Student: Which surface of the target does this nanobody cover?

Tutor: The target is CutA1, a divalent ion tolerance protein from the Parcubacteria group. The surface of interest spans parts of two helices, the loops beside them and a stretch of strands bearing aromatic side chains. Every structure and outcome here is a computed prediction, unchecked by experiment.

Student: The target sequence is: MVLVSVTFPTMSEARRFSKKLVRQRLAACVNIHPIESIYWWKGKLVHTQEAIAEAKTVNGKVSAIKRFVQKNHSDQIPAVIVTSVRDTLSSYRKWVAIETHKHARS

The starting nanobody is: EVQLVESGGGVVQPGGSLRLSCVASRISYNFNSAAWYRQTPGNQRDWLATIKGPDLLHYADSVKGRFTVSRDNAKNTVYLQMNSLRPEDTALYYCRDGPRSYWGQGTLVTVSS

Here is the predicted structure of the unmutated complex.
């Protein structure tokens, strides 16, 4: 089981992405959070509001998610981070595996 | 440093058209990816359209068929052609060039009878 985190400039982009991932069985669940981002940009400390979509999925779906992001994300170089899940409830791991191995209906 | 400046907003009647422009401050700038957003008071910015590479165009369902994004690299400009405008299109409009760095000032579009 892995988490795939993708950052978006807006909540509307994060929601659209998340719905598509779940409909295509690329993720079992996507948690969407408004975030604040702080970073240096051209000598200024930037403070901005963004959104993060955190997809719960399996290793076998990671390449497809990356391709989907590359095609559809508004940023040319989007932030996509994959994190290995060391441990979780066995029932939750099974649910994620089941939902990501179902066939997409479209 | 590159700044993006939105322009072309104004007051228009329902069913009317406007073309918004997004101009980069550096003449050698190349738009590889650009997106348009809008914001109403009290709400977050909503994504409208993305142009990515030479031929990838994506639109939000609310504007598909009415809005068209285009790019003119010779002028360092990205456009949003807005047709069949509705009162709910009244907003402050922004462009962004893909890197997560900053938002422009925006340009105000008012659609009213």
């Amino acid at each position: 089981m892995v988490l795939v985190s993708v950052t978006f400039p807006t909540m509307s982009e994060a929601r659209r992405f998340s719905k598509k991932l779940v409909r295509q069985r690329l993720a079992a669940c996507v948690n969407i959070h408004p975030i604040e981002s702080i970073y240096w940009w051209k000598g200024k400390l930037v403070h901005t509001q963004e959104a993060i979509a955190e997809a719960k999925t399996v290793n076998g779906k990671v390449s497809a998610i990356k391709r989907f992001v590359q095609k559809n994300h508004s940023d040319q170089i989007p932030a996509v981070i994959v994190t290995s899940v060391r441990d979780t409830l066995s029932s939750y791991r099974k649910w994620v595996a089941i939902e990501t191995h179902k066939h997409a209906r479209s | 440093e590159v700044q993006l400046v939105e322009s072309g907003g104004g007051v228009v009647q329902p069913g009317g058209s406007l073309r918004l422009s997004c101009v980069a401050s550096r003449i050698s700038y190349n738009f590889n990816s650009a997106a348009w957003y809008r914001q109403t008071p009290g709400n977050q910015r909503d994504w409208l359209a993305t142009i990515k590479g030479p031929d990838l165009l994506h639109y939000a369902d609310s504007v598909k068929g009415r809005f068209t994004v285009s790019r003119d690299n010779a002028k360092n400009t990205v456009y949003l052609q807005m047709n069949s405008l509705r009162p709910e299109d009244t907003a402050l409009y922004y462009c962004r060039d893909g890197p997560r760095s900053y938002w422009g000032q925006g340009t105000l579009v008012t659609v009213s009878s």

I number straight along each chain, without an antibody scheme, and call the best design so far the template. Would taking Thr50→Val in the binder's CDR2 improve it?

Tutor: The starting design has no reliable placement on the target, so Thr50 has no known partner. The prediction is a setback. Valine trades a hydroxyl for a methyl and leaves the placement uncertain, so no contact explains the loss.

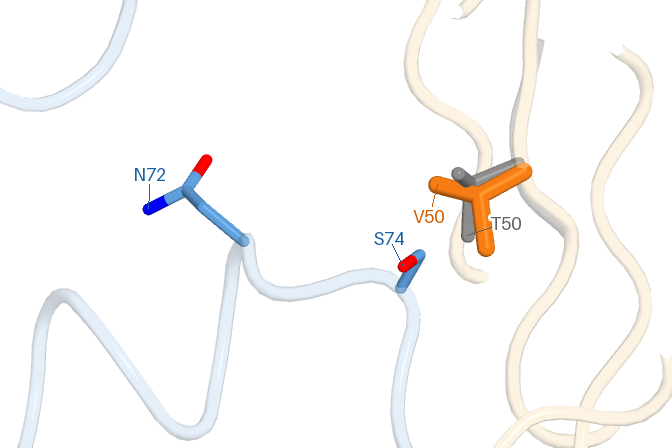
Thr50→Val near target Asn72 and Ser74, with the old side chain gray, the new one orange and target residues blue. Each close-up shows one of several predicted models, with close polar atoms joined by dashes; a bond that most other predictions lack is treated as absent in the text.

Student: Does Lys52→Thr, also in CDR2, make a better binder?

Tutor: Lys52 cannot yet be assigned contacts either. The swap is predicted to make a worse one. It removes a long, charged side chain, but with the pose unsettled I cannot say why that matters.

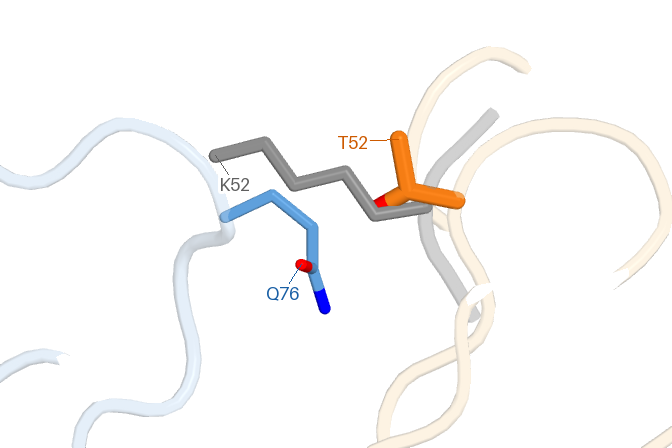
Lys52→Thr with target Gln76.

Student: Do Gly98→Gln, Arg100→Gln and Ser101→Asp, together in CDR3, raise affinity?

Tutor: None of the old residues has a dependable contact. Predicted affinity falls. The loop becomes more negative and loses a flexible glycine, but the binder finds no clear position and no single swap can be blamed.

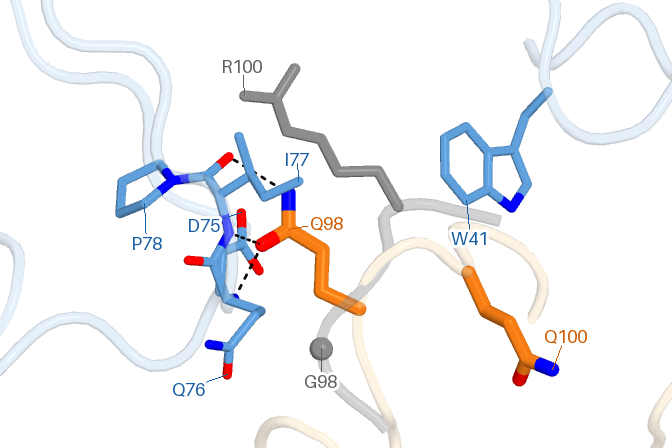
Arg100→Gln and Gly98→Gln near target Trp41, Asp75 and Gln76.

Student: What's the likely effect of Arg96→Ser in CDR3?

Tutor: Arg96 has no established partner at this stage. Likely a loss in binding. The pose remains doubtful, so contacts offer no explanation, and the starting design is still the template.

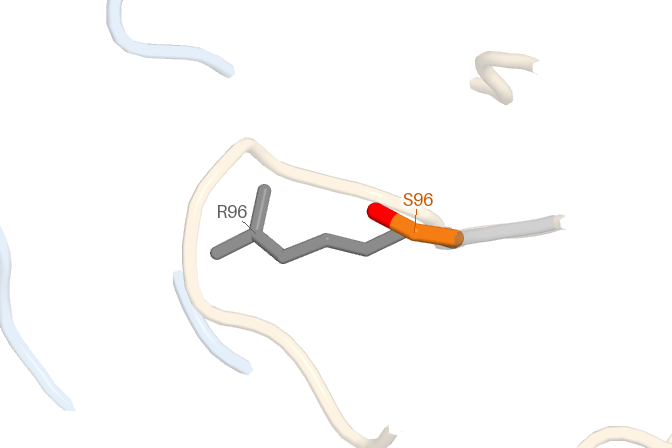
Arg96→Ser, with no target residue close enough to draw.

Student: Would taking His58→Asp in CDR2 improve the template?

Tutor: His58 likewise has no contact we can trust. Yes, a predicted improvement, and this becomes the template. The binder now has a credible pose, with Asp58 forming salt bridges to target Arg16 and Lys20. A carboxylate suits this positive helix face better than a mostly neutral histidine, which probably helps anchor the binder.

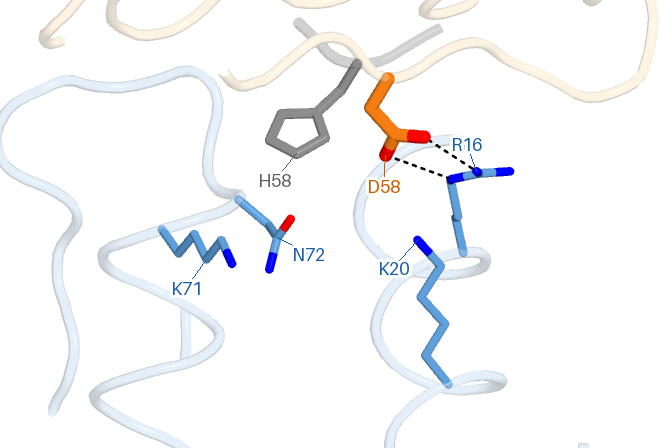
His58→Asp near target Arg16, Lys20, Lys71 and Asn72.

Student: Do Lys52→Phe, Leu56→Ser and Arg100→Tyr together make a better binder?

Tutor: The binder's Lys52 hydrogen-bonds to the target backbone at Gln70, His73 and Asp75, and Leu56 rests against target Lys71. Arg100 pairs with target Glu50, and lies on target Tyr39 while bonding to it through its own backbone. The prediction is a far worse binder, with no dependable pose. Phenylalanine cannot donate lysine's hydrogen bonds and tyrosine cannot form the salt bridge, though their shares in the loss are unknown.

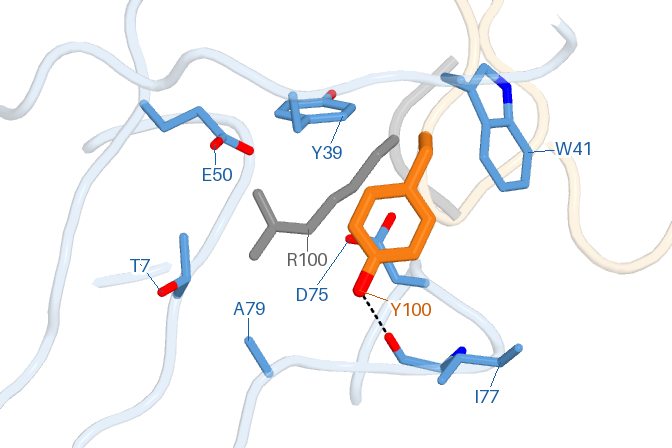
Arg100→Tyr near target Tyr39, Trp41 and Glu50.

Student: Are Arg96→His, Arg100→Lys and Tyr102→Arg a gain in affinity?

Tutor: The binder's Arg96 lies against target Pro9 and forms a salt bridge with Asp75. Arg100 has the contacts just described, and Tyr102 leans on target Lys44. Predicted affinity drops sharply, and the placement becomes uncertain. Histidine may be too short and too weakly charged for Asp75, and Arg102 might repel Lys44, but neither is tested alone.

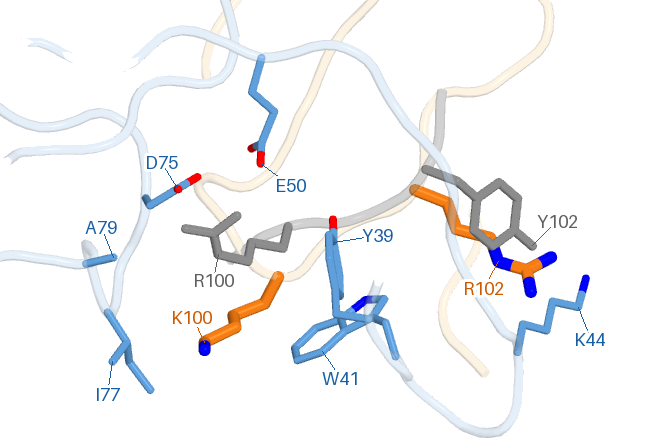
Arg100→Lys and Tyr102→Arg near target Tyr39, Trp41, Lys44 and Glu50.

Student: What's the likely effect of Ser101→Asp by itself?

Tutor: The binder's Ser101 only grazes target Tyr39 and Trp41. Likely a large loss in binding, with no clear pose remaining. A carboxylate may be costly to shield from water beside those rings. Even a position with little contact can be selective.

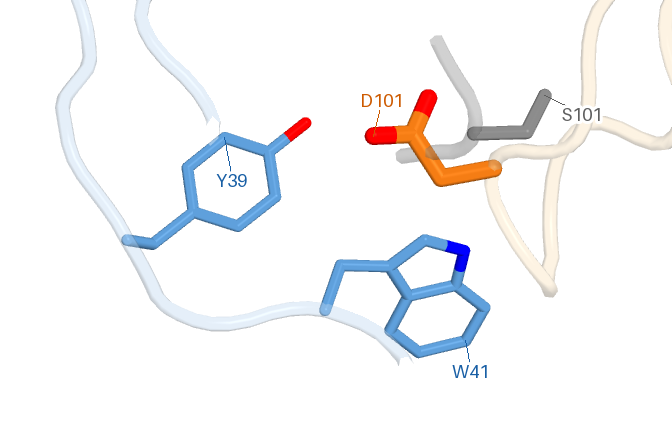
Ser101→Asp beside target Tyr39 and Trp41.

Student: Would Phe31→Asp, Ser33→Asn and Ala34→Val in CDR1 improve the template?

Tutor: Phe31 and Ala34 have no steady contact, while Ser33 brushes target Ser74 and Gln76. Yes, a predicted improvement, and all three carry forward. Asn33 hydrogen-bonds to the target backbone at Ser74 and Asp75, and the backbones of Asp31 and Asn33 both bond to target Gln76. Val34 makes no lasting contact. The binder's Lys52 trades its bond to target Asp75 for one to Lys71, and Asp58 lets go of target Lys20. Asparagine's amide plausibly suits the exposed loop backbone, but the credit belongs to the set.

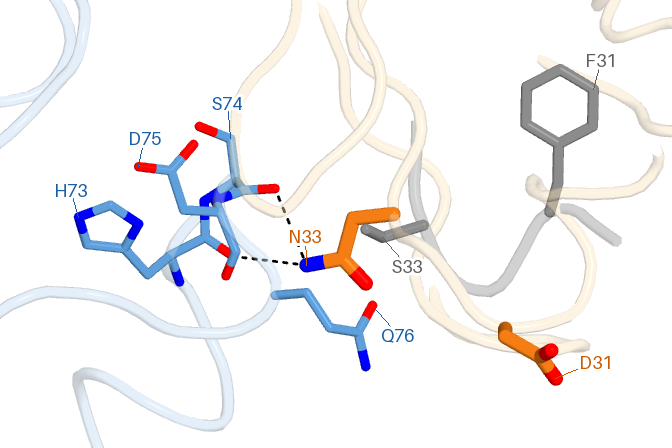
Ser33→Asn and Phe31→Asp near target His73, Ser74, Asp75 and Gln76.

Student: Does Asp31→Thr make a better binder?

Tutor: The binder's Asp31 reaches target Gln76 through a backbone hydrogen bond. No, a worse one is predicted. Thr31 loses that bond, and the binder's Lys52 loses its bond to target Lys71, although Asp58 regains target Lys20. Since the bond at position 31 uses the backbone, aspartate may help indirectly by shaping CDR1.

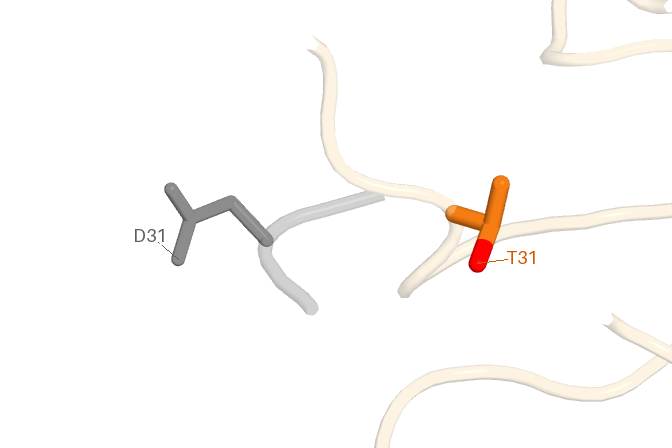
Asp31→Thr, with no target residue near enough to show.

Student: Do Asp31→Tyr, Ala35→Asn and Asp58→Tyr raise affinity?

Tutor: Asp31 bonds to target Gln76, Ala35 just reaches target Ser74, and Asp58 pairs with target Arg16. No, predicted affinity falls steeply, and the pose is no longer trustworthy. Losing the charge opposite Arg16 is a reasonable suspect given the earlier gain there, but the other swaps may contribute.

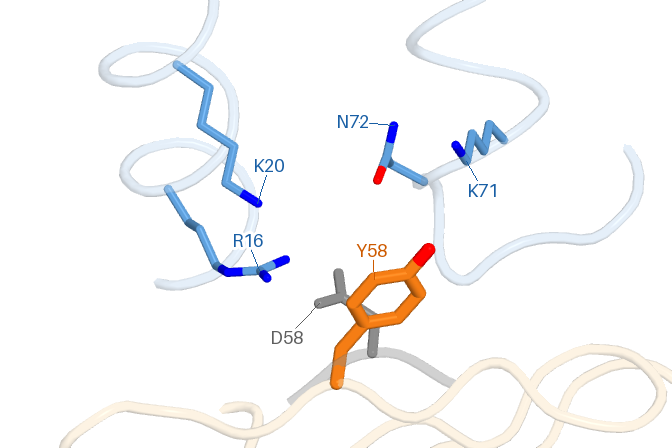
Asp58→Tyr near target Arg16, Lys20, Lys71 and Asn72.

Student: What's the likely effect of Tyr102→Ala?

Tutor: The binder's ring lies against target Lys44 and Val46. Likely no real change, so the template stays. Alanine gives up those contacts, and the binder's Arg100 loses a backbone bond to target Trp41. These interactions apparently contribute little.

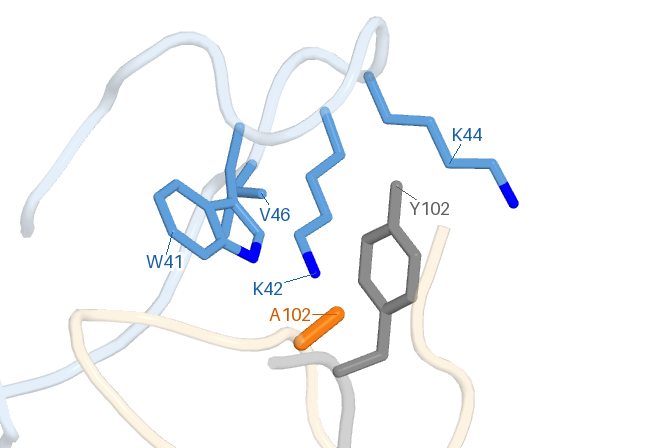
Tyr102→Ala near target Trp41, Lys44 and Val46.

Student: Would Arg96→Trp, Ser101→Asn and Tyr102→Lys improve the template?

Tutor: Arg96 still meets target Pro9 and Asp75, Ser101 skims target Trp41, and Tyr102 touches target Lys44 and Val46. No, a large predicted setback, leaving the placement in doubt. Tryptophan cannot keep the salt bridge, asparagine may crowd the aromatic patch, and lysine puts a positive charge near Lys44. Any of these could matter.

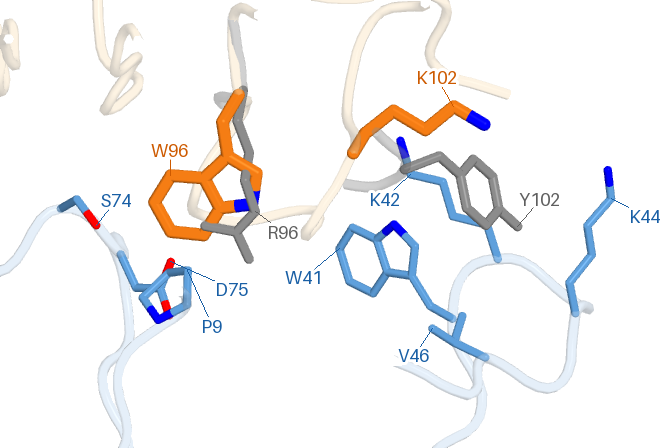
Arg96→Trp and Tyr102→Lys near target Pro9, Lys44, Val46 and Asp75.

Student: Does Pro99→Leu in CDR3 make a better binder?

Tutor: The binder's Pro99 sits against target Trp41. Yes, a far better one is predicted, and it becomes the template. Leu99 bonds to Trp41 through its backbone and nestles against target Gln76, while the binder's Gly98 gains a backbone-to-backbone bond with Gln76. Removing proline's ring probably frees the loop to settle there, outweighing the loss of Arg100's bond to target Trp41.

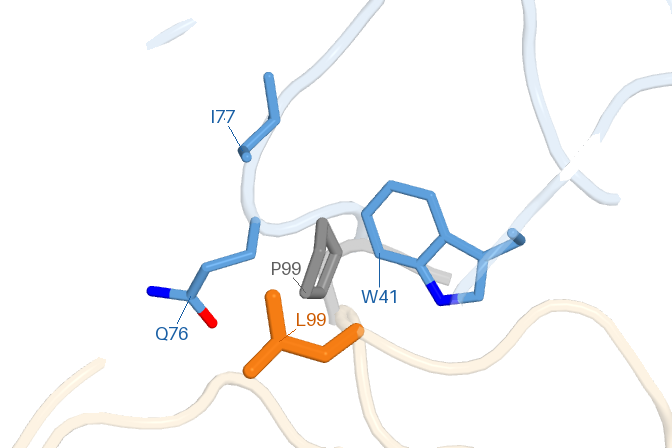
Pro99→Leu near target Trp41, Gln76 and Ile77.

Student: Are Asn32→Thr, Leu99→Arg and Arg100→Tyr a gain in affinity?

Tutor: Asn32 lightly touches target Gln76, Leu99 meets target Trp41 and Gln76, and Arg100 now has no steady partner. Predicted affinity is about unchanged, so the template stays. Thr32 and Arg99 keep their predecessors' contacts, Tyr100 grazes Trp41, and the binder's Asp61 gains a salt bridge to target Arg16. These positions seem tolerant in this template, though effects could cancel.

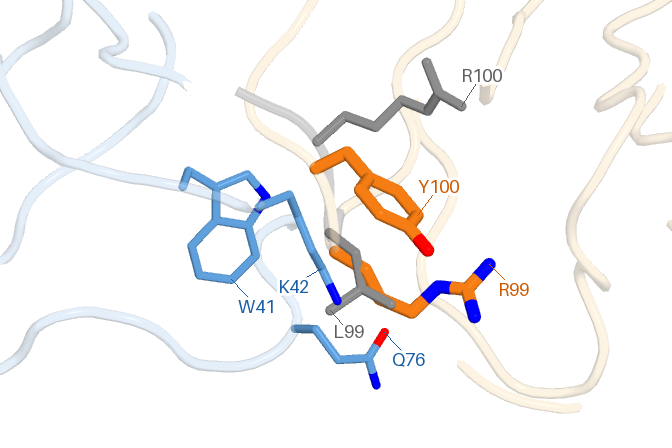
Leu99→Arg and Arg100→Tyr near target Trp41, Lys42 and Gln76.

Student: What's the likely effect of Leu99→Arg alone?

Tutor: Leu99 has its backbone bond to target Trp41 and its side chain by Gln76. Likely no real change, and leucine stays. Arg99 still lies against Gln76 but lacks the Trp41 bond. That suggests the earlier gain owes more to removing proline than to leucine itself or that particular bond.

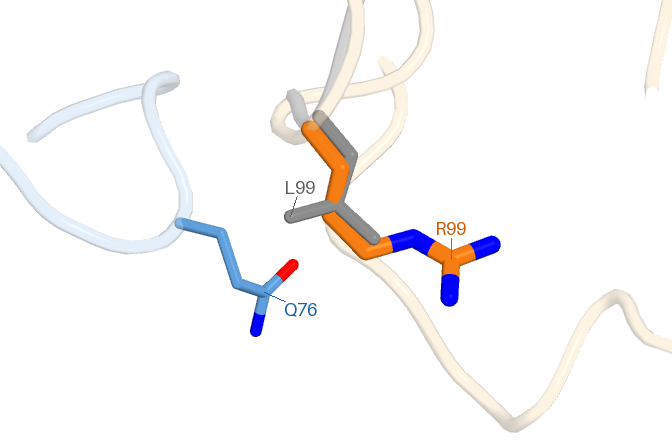
Leu99→Arg beside target Gln76.

Student: Would Asn32→Pro, Asn33→His and Gly98→Ser improve the template?

Tutor: Asn32 brushes target Gln76. Asn33 bonds to the target backbone from His73 to Asp75 and also to Gln76, and Gly98 pairs its backbone with that of Gln76. No, a large predicted setback. Pro32 loses contact, His33 only skims target Ser74 and Gln76, and Ser98 presses against target Asp75 and Gln76 without the backbone bond. The binder's Ser101 gains contacts with target Tyr39 and Trp41, but the lost hydrogen bonds probably count for more. Which swap matters most is unresolved.

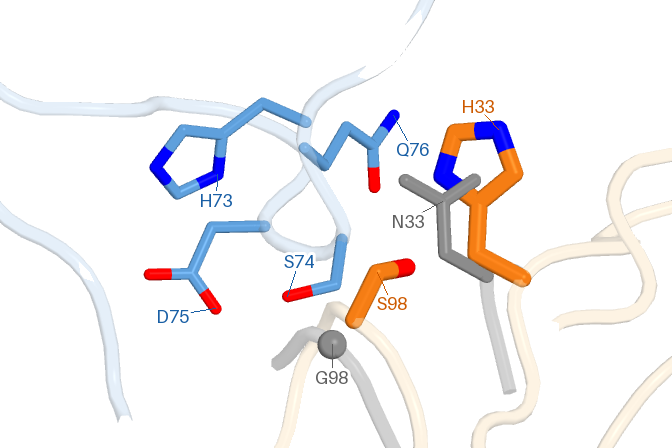
Asn33→His and Gly98→Ser near target His73, Ser74, Asp75 and Gln76.

Student: Which design comes out best overall?

Tutor: The one carrying Phe31→Asp, Ser33→Asn, Ala34→Val, His58→Asp and Pro99→Leu. It is predicted to bind far better than the start, with a confidently modelled interface.

Its sequence is: EVQLVESGGGVVQPGGSLRLSCVASRISYNDNNVAWYRQTPGNQRDWLATIKGPDLLDYADSVKGRFTVSRDNAKNTVYLQMNSLRPEDTALYYCRDGLRSYWGQGTLVTVSS

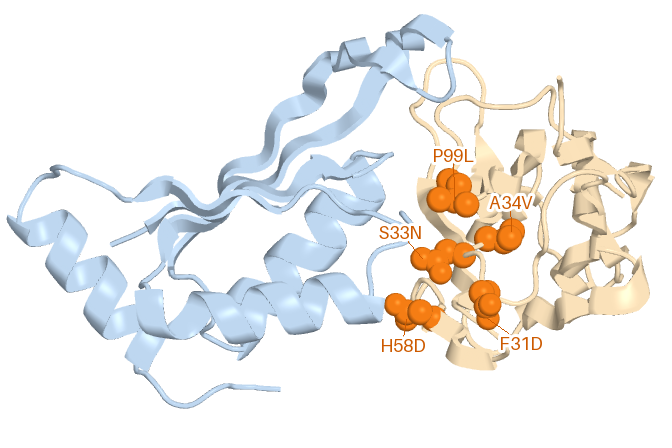
The whole final complex, with the target pale blue, the binder pale orange and side chains that differ from the start as orange spheres.

Student: So what does this target want from a binder?

Tutor: The predictions favor hydrogen-bond partners for the target's exposed backbone from Gln70 to Gln76, supplied by the binder's Asn33, Lys52 and Gly98. They favor complementary charges too, with binder Asp58 opposite target Arg16 and binder Arg96 opposite target Asp75. Aspartate does better than threonine at binder position 31, and a small, neutral Ser101 suits target Tyr39. The binder's framework aromatics Tyr37, Trp47 and Trp103 cover the target around Thr10 to Arg16, though no trial tests them.

Binder position 99 accepts leucine or arginine, and position 102 can do without its ring. The predictions argue against proline at 99, aspartate at 101, and combinations of swaps that strip away the salt bridges or the hydrogen bonds to the target's loop.